# Mutations in a nanobody against an ABM domain-containing protein

The nanobody covered a patch of strands and neighboring helices on an ABM domain-containing protein from Chromatiales, a surface that mixed aromatic and aliphatic side chains with charged ones.

Target: MRALPVHEGAFSVLLIFDCPPGESERFANELSDFIERRVRYHPGFLSALVYLSEDAAKVVELFQWARSEDWERYRASADGRDAVQWLTGHHPTIQYLELVRGIVNPPPGDSGSWPTADP

Starting nanobody: EVQLVESGGGLVEAGGSLRLSCVASGLRFRRADMAWFRQVPGQEREFVSHIMPFAGDTYYADSVKGRFTISRDNAKNAMYLQMNELKPDDTAVYYCAASRTSGFGRKKESDFDFWGQGTQVTVSS

The two are predicted to dock like this:
């Protein structure tokens, strides 16, 4: 059983993209593919989450990196420059964050289901 | 409290050079997007240049591209604008701006949270 790792003190990068009508799902898939094929192999990469908003008007990307220097090195790499060239036309809002605390439930047991007991 | 203090403005002849400085305090400068805007009285503020944190991607208005160079020094919490080949049309009050929210490309005035008081640049013909 695996759980999403939580790295207190990790350097996080939040990107929010506004998408043209009907384009957000394709963009989210392309972004996920780029991360899976290229970004994840850079030293210090920990995780990435890609979200589609309920109204399908926004795509949200949350990176976790071990250190801000690792993000800086990625951004200066060929992959990072390619990403900027591609993504500049999407005009993301970017915030740099520090993970203060992760609060997670334990993973489900062998059944793979969440506890159902409720007071 | 965030403070941005510009310096380096003045009077210069056309074709000359000036270097503007902006020193920031009360801000995580290493993580901040920094920019220069300029304003001629009676006109809206005009984007001049923007520098991102970390890899330091830079962006310029077409009117200054090739003549102006933005840079930053994280150790000094300072941003600079080297202005070469100055023209009378560059005459304006130049403002330092900062944002905790980042992004690629040319920025709008509304994208910045913090502003300096401005420094006057006057280019005589």
């Amino acid at each position: 059983m695996r759980a999403l790792p939580v790295h207190e003190g990790a350097f996080s990068v939040l990107l929010i993209f506004d998408c043209p009508p009907g384009e957000s799902e394709r963009f989210a898939n392309e972004l996920s593919d780029f991360i899976e094929r290229r970004v994840r192999y850079h030293p210090g990469f920990l995780s990435a989450l890609v979200y589609l908003s309920e109204d399908a008007a926004k795509v949200v990307e949350l990176f976790q990196w071990a250190r801000s220097e690792d993000w800086e090195r990625y951004r200066a790499s060929a992959d990072g420059r390619d990403a900027v060239q591609w993504l500049t036309g999407h005009h993301p809002t970017i915030q740099y964050l520090e993970l203060v605390r992760g609060i997670v439930n334990p993973p489900p047991g062998d059944s793979g289901s969440w506890p159902t007991a409720d007071p | 409290e965030v403070q941005l203090v510009e310096s380096g403005g003045g009077l210069v002849e056309a074709g000359g050079s000036l270097r503007l400085s902006c020193v920031a305090s009360g801000l995580r400068f290493r993580r901040a997007d920094m920019a220069w805007f300029r304003q001629v009285p009676g006109q809206e503020r005009e984007f001049v240049s923007h520098i991102m944190p970390f890899a330091g991607d830079t962006y310029y208005a077409d009117s200054v591209k090739g003549r102006f160079t933005i840079s930053r020094d994280n150790a000094k919490n300072a941003m600079y604008l080297q202005m070469n080949e100055l023209k009378p049309d560059d005459t304006a009050v130049y403002y330092c701006a900062a944002s905790r929210t980042s992004g690629f490309g040319r920025k709008k005035e509304s994208d910045f949270d913090f502003w300096g008081q401005g420094t006057q640049v006057t280019v005589s013909s």

Initially, CDR1 residues R28 and R31 met target E98 and F11, respectively. In CDR2, P53 and F54 lay against target Y96, while A55 and D57 met target R75. In CDR3, T101 and S102 followed the target strand at T93 and I94, and F104 reached the helix bearing target V84, L87 and T88.

All structures were computed, and changes in binding reflect a model's assessment of each interface rather than measurements. Each variant was built on the best design so far, called the baseline, and compared with it.

1. The binder with M52W and D57E was predicted to bind far less avidly than the baseline. M52 had grazed target R75, I94 and Y96, and D57 had formed a salt bridge with target R75. The variant could not be placed reliably, so crowding by tryptophan and a mispositioned carboxylate both remained conjectures.

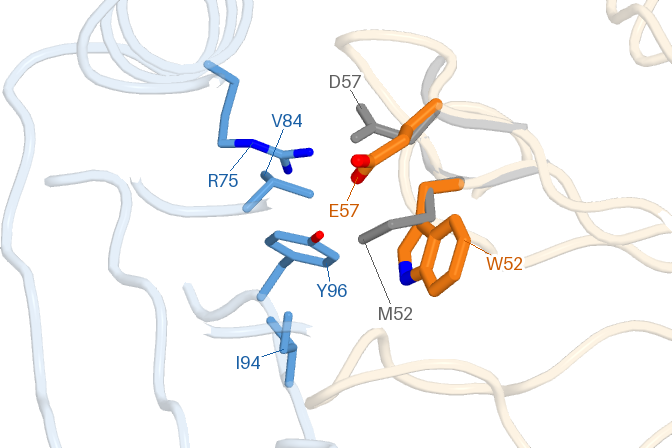
M52W and D57E laid onto the earlier pose near target R75, V84, I94 and Y96, with old side chains gray, new ones orange and target residues blue. The close-ups each come from a single predicted structure, whose polar contacts are dashed; a bond that most other predictions lack is treated as absent in the text.

2. The predicted affinity conferred by P53I and T101L fell far short of the baseline's. P53 had rested on target Y96 and T101 on target T93, but no dependable arrangement emerged for their replacements. Removing proline may have relaxed CDR2, or leucine may have fitted poorly beside the strand.

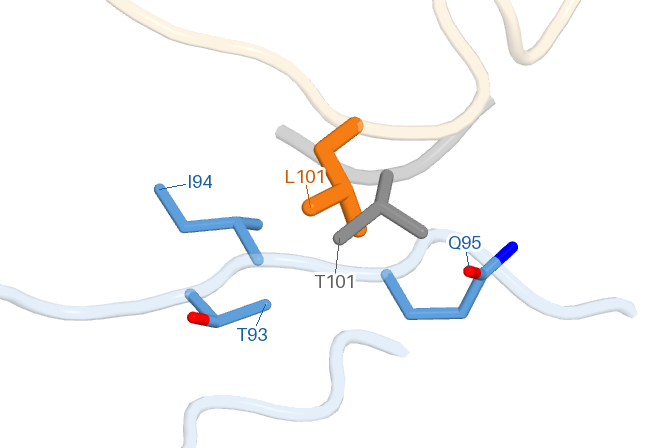
T101L beside target T93, I94 and Q95.

3. The variant with R31Y and M52Q was expected to bind about as well as the baseline, which stayed in place. Position 31 moved from target F11 to Y96 and L97, while position 52 kept only its light touch on target R75. Binder F54 lost target W71, among other shifts, so gains and losses may have cancelled.

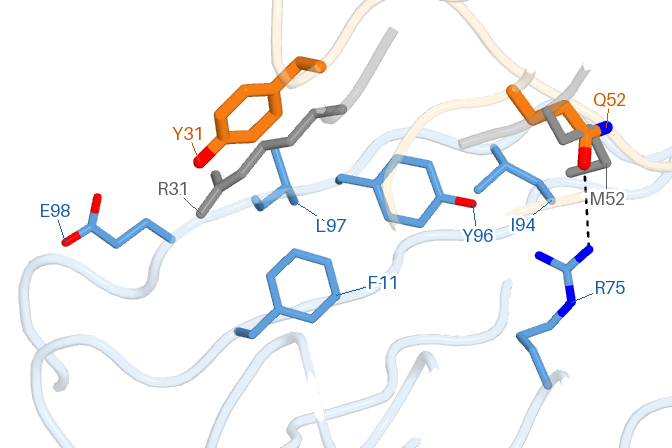
R31Y and M52Q with target F11, R75, Y96 and L97.

4. For the variant with R31Y and P53H, modelled binding deteriorated sharply. R31 had lain against target F11 and P53 against target Y96; the new contacts were uncertain. Since R31Y had been tolerated in variant 3, replacing the compact proline was the likelier cause.

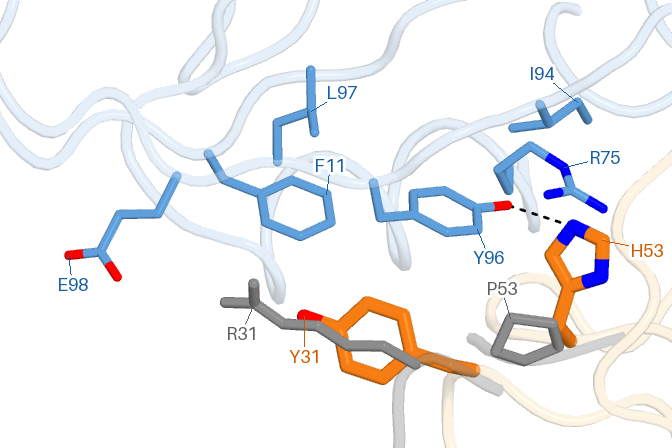
R31Y and P53H near target F11, R75 and Y96.

5. With S102N and G103V present, the binder's hold was predicted to loosen greatly. S102 had shared a backbone hydrogen bond with target I94, and G103 had skimmed target P92 and I94. Larger side chains may have disrupted this close approach, though there was no trustworthy complex to inspect.

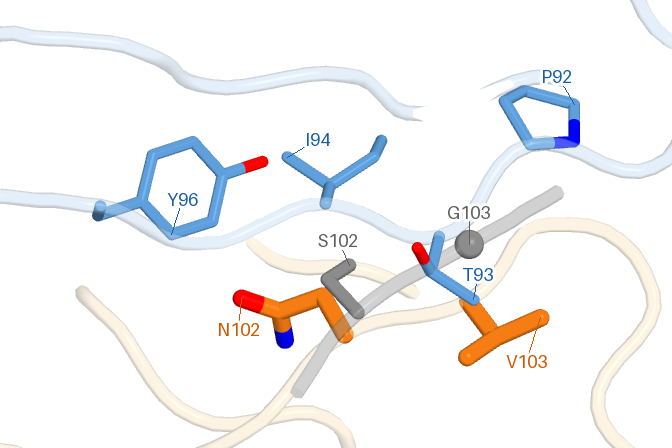
S102N and G103V alongside target P92, T93, I94 and Y96.

6. The computed effect of D57E and T101R was much weaker binding. The original residues had paired with target R75 and leaned on target T93, respectively, and the variant found no convincing placement. Glutamate preserved the charge with a longer reach, but its effect could not be separated from that of the bulky arginine.

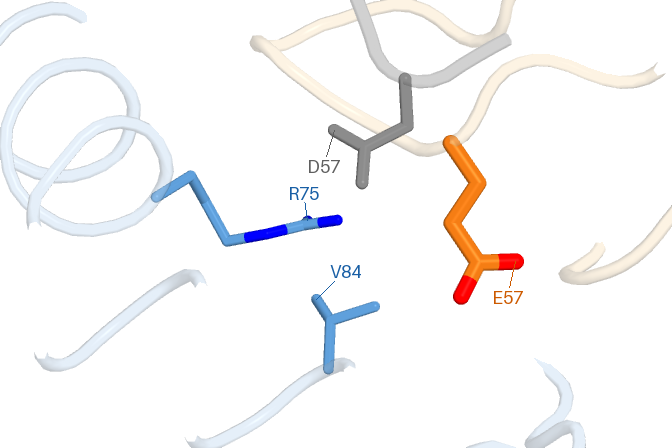
D57E near target R75 and V84.

7. The binder with G103D was predicted to bind more avidly than the baseline, and the mutation was carried forward. Where glycine had only brushed target P92 and I94, aspartate lay against target H91 and hydrogen-bonded to it. Binder R31 also gained target Y96. The short carboxylate plausibly gave the histidine a polar partner that glycine could not offer.

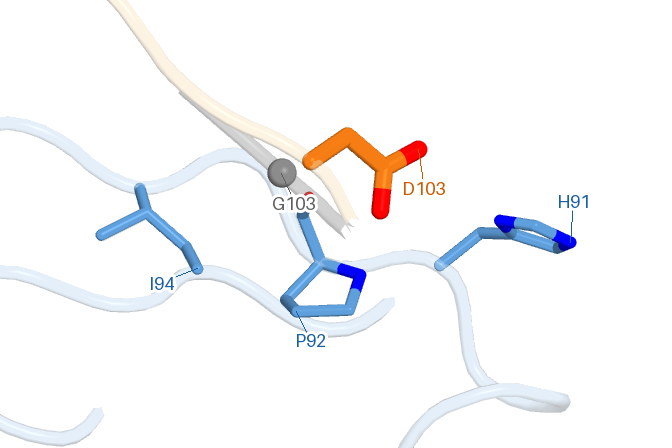
G103D with target H91, P92 and I94.

8. The modelled affinity conferred by R31Y and D111E trailed that of the baseline. Arginine had touched target F11 and Y96, whereas tyrosine kept only F11, and binder S102 lost a hydrogen bond to target Y96. Position 111 had no lasting target contact in either form. Reduced engagement of Y96 may have contributed.

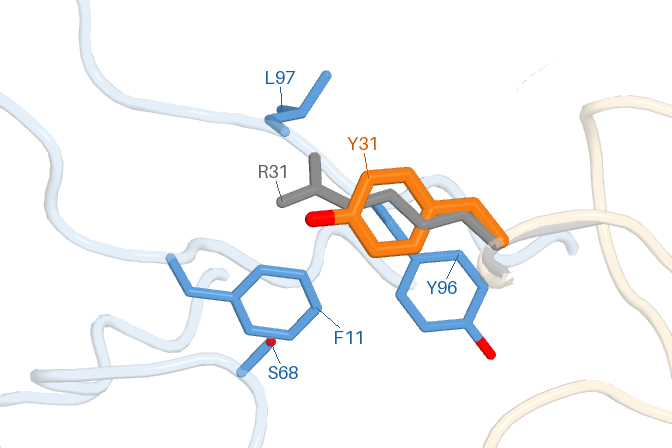
R31Y near target F11, S68, Y96 and L97.

9. The variant with R31Y and K107R was expected to bind more avidly than the baseline, and both mutations were kept. This time position 31 retained target Y96 and gave up F11, while position 107 made no steady contact before or after. Binder F54, T101 and D103 gained packing against target S68, T93 and P92, respectively, although F54 lost target W71 and S102 its hydrogen bond to target Y96. The contrast with variant 8 suggested that the accompanying mutations mattered indirectly.

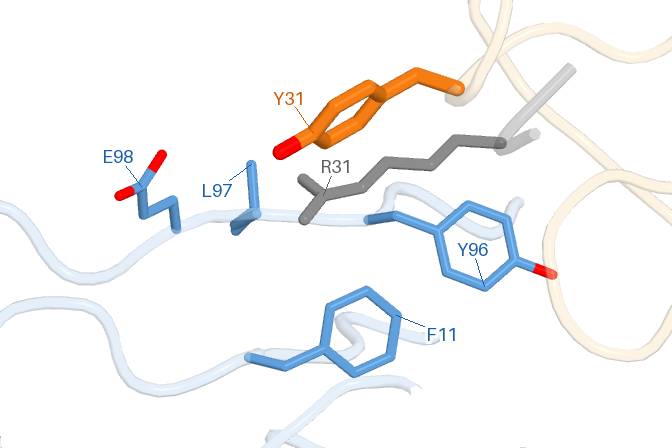
R31Y near target F11, Y96, L97 and E98.

10. For the variant with R28K and T101G, predicted binding deteriorated greatly. K28 formed a salt bridge with target E98, which R28 had only grazed in the baseline, and CDR1 gained other contacts. Glycine, however, surrendered threonine's packing against target T93 and Q95, and binder D103 left target P92. A less supported, more flexible CDR3 may have outweighed the gains.

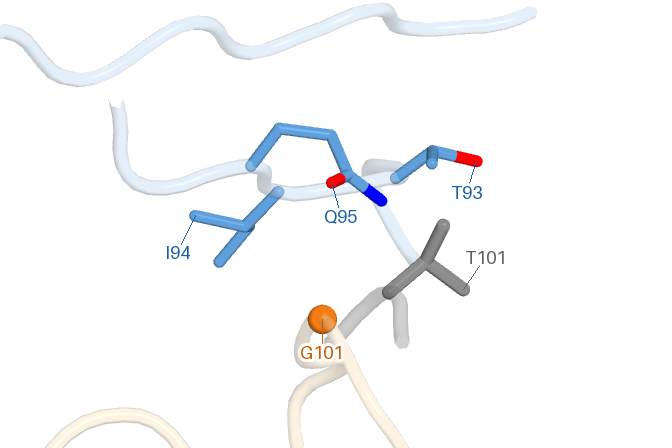
T101G beside target T93, I94 and Q95.

11. With D57G present, the binder's hold was predicted to loosen. The salt bridge to target R75 vanished, and glycine found no stable partner. Binder G56 made a backbone hydrogen bond to that arginine, while binder A55 shifted from it to target E72. The neutral hydrogen bond apparently could not replace the charge pair.

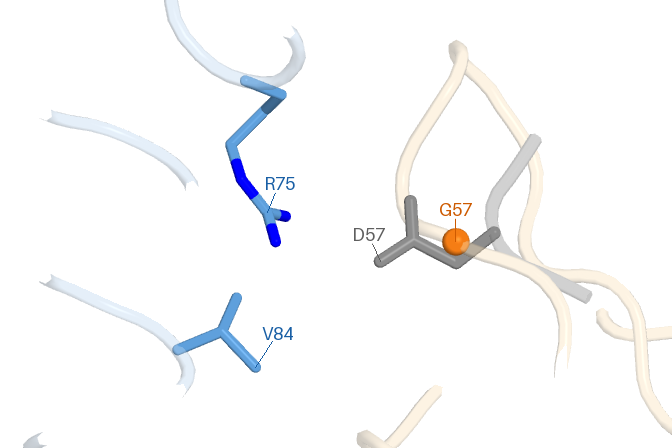
D57G near target R75 and V84.

12. The computed effect of R30E and Y31W was stronger binding, and both entered the baseline. Tyrosine had rested on target Y96 alone; tryptophan spanned target F11, Y96 and L97. Binder F54 regained target W71, and S102 its hydrogen bond to target Y96. Position 30 lost a faint contact with target S68. The broad indole ring offered a plausible explanation, though the charge reversal was not tested separately.

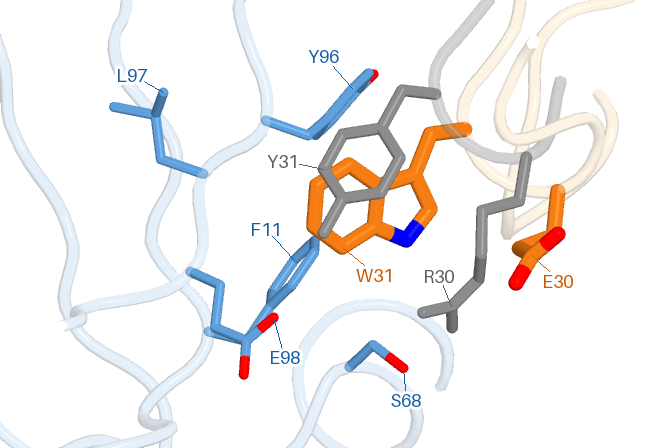
R30E and Y31W with target F11, S68, Y96 and L97.

13. The binder with Y59F was predicted to bind far less avidly than the baseline. Tyrosine had scarcely reached target V84, and phenylalanine had no persistent contact. Yet binder T101 lost target T93, and D103 lost both packing and hydrogen bonding with target H91. The missing hydroxyl may have helped to position CDR3.

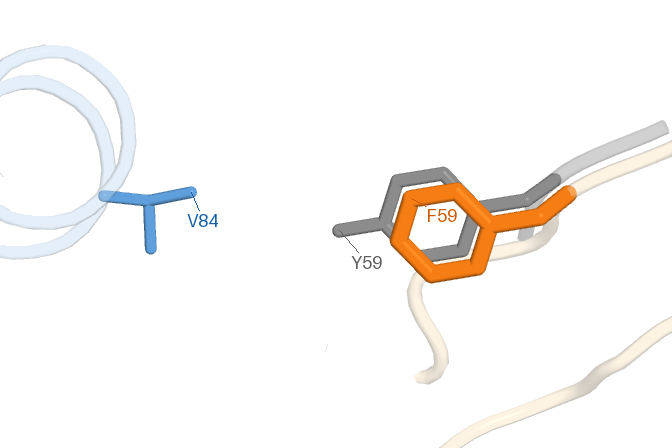
Y59F near target V84.

14. The predicted affinity conferred by Y59K lagged far behind the baseline's. Lysine also lost the light touch on target V84, and the same contacts with target T93 and H91 disappeared despite new packing elsewhere against target S68 and Q95. Neither a plain ring nor a flexible cation seemed able to stand in for tyrosine.

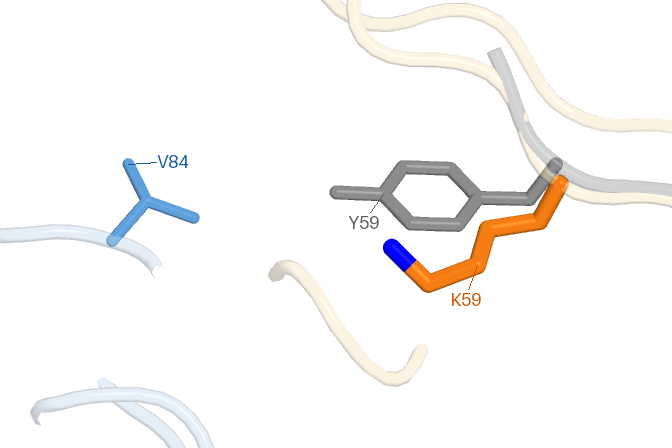
Y59K near target V84.

15. The variant with M52I and F104W was expected to bind much less avidly than the baseline. Tryptophan kept phenylalanine's contacts with target V84, L87, P92 and I94 but lost T88, while isoleucine retained only a glancing contact with target R75. CDR3 again let go of target T93 and H91. Either the larger ring or the branched isoleucine could have displaced the loop.

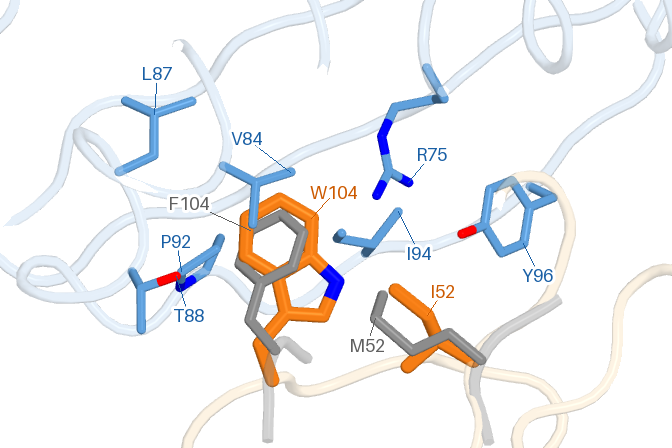
M52I and F104W among target R75, V84, L87, T88, P92 and I94.

16. For the W31T variant, modelled binding deteriorated. Threonine kept target Y96 but no longer reached F11 or L97, and binder S102 lost its packing and hydrogen bond with target Y96. This single mutation supported the idea that a large ring suited this hydrophobic patch better than a small polar side chain.

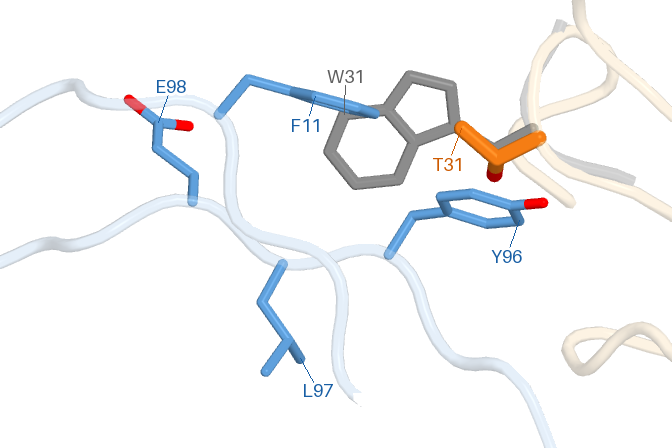
W31T near target F11, Y96, L97 and E98.

17. With D57S and T101E present, the binder's hold was predicted to loosen severely. Serine removed the charge that had paired with target R75, and glutamate put a longer, charged group where threonine had met target T93. The complex was too uncertain to reveal new contacts, though variant 11 suggested that losing the salt bridge played a part.

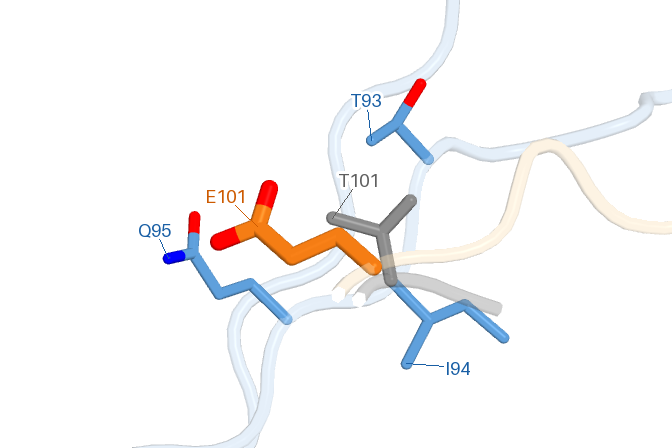
T101E laid onto the earlier pose beside target T93, I94 and Q95.

18. The computed effect of W31F and D103G was neither stronger nor weaker binding, and the baseline was retained. Phenylalanine kept target Y96 and L97 but lost F11. Glycine gave up target H91 and only skimmed P92 and I94. Binder S102 also lost contacts, and F54 traded target W71 for S68. The contacts did not explain why these losses were tolerated.

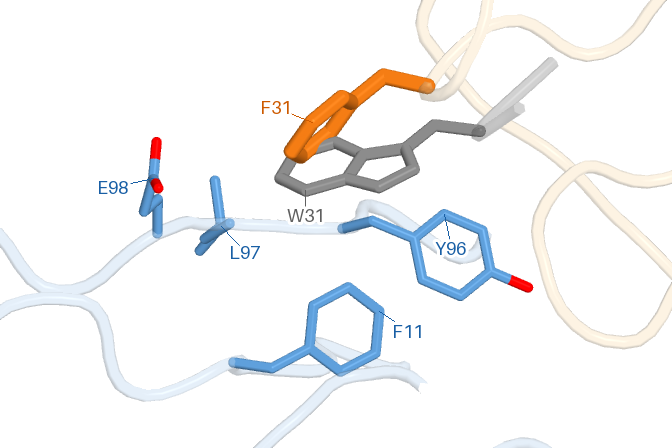
W31F near target F11, Y96, L97 and E98.

The best design overall was variant 12, which carried R30E, R31W, G103D and K107R relative to the start. It was predicted to bind far better than the starting nanobody, with moderate confidence in the modelled interface.

Final nanobody: EVQLVESGGGLVEAGGSLRLSCVASGLRFEWADMAWFRQVPGQEREFVSHIMPFAGDTYYADSVKGRFTISRDNAKNAMYLQMNELKPDDTAVYYCAASRTSDFGRRKESDFDFWGQGTQVTVSS

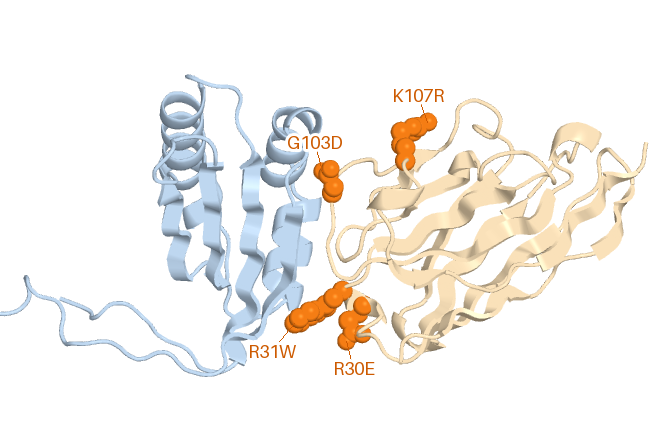
The whole final complex, with the target pale blue, the binder pale orange and the side chains of R30E, R31W, G103D and K107R as orange spheres.

For this target, the predictions favored aromatic packing flanked by polar contacts. Binder W31, P53 and F54 gathered around target Y96, with the aromatic rings also reaching F11, while binder F104 covered the patch around target V84, L87 and I94. Position 31 did best with a large aromatic side chain, and phenylalanine was tolerated alongside D103G. The polar contacts came from binder R28 opposite target E98, D57 opposite target R75, and the backbone of S102 against target I94. Aspartate at binder position 103, facing target H91, helped when introduced but did not appear indispensable.

The predictions argued against removing the acid at binder position 57, shrinking W31 to threonine, or replacing Y59, however slight its direct contact. They also favored keeping binder P53, T101, S102 and F104: every variant that altered one fared far worse, although each carried a second mutation that may have shared the blame.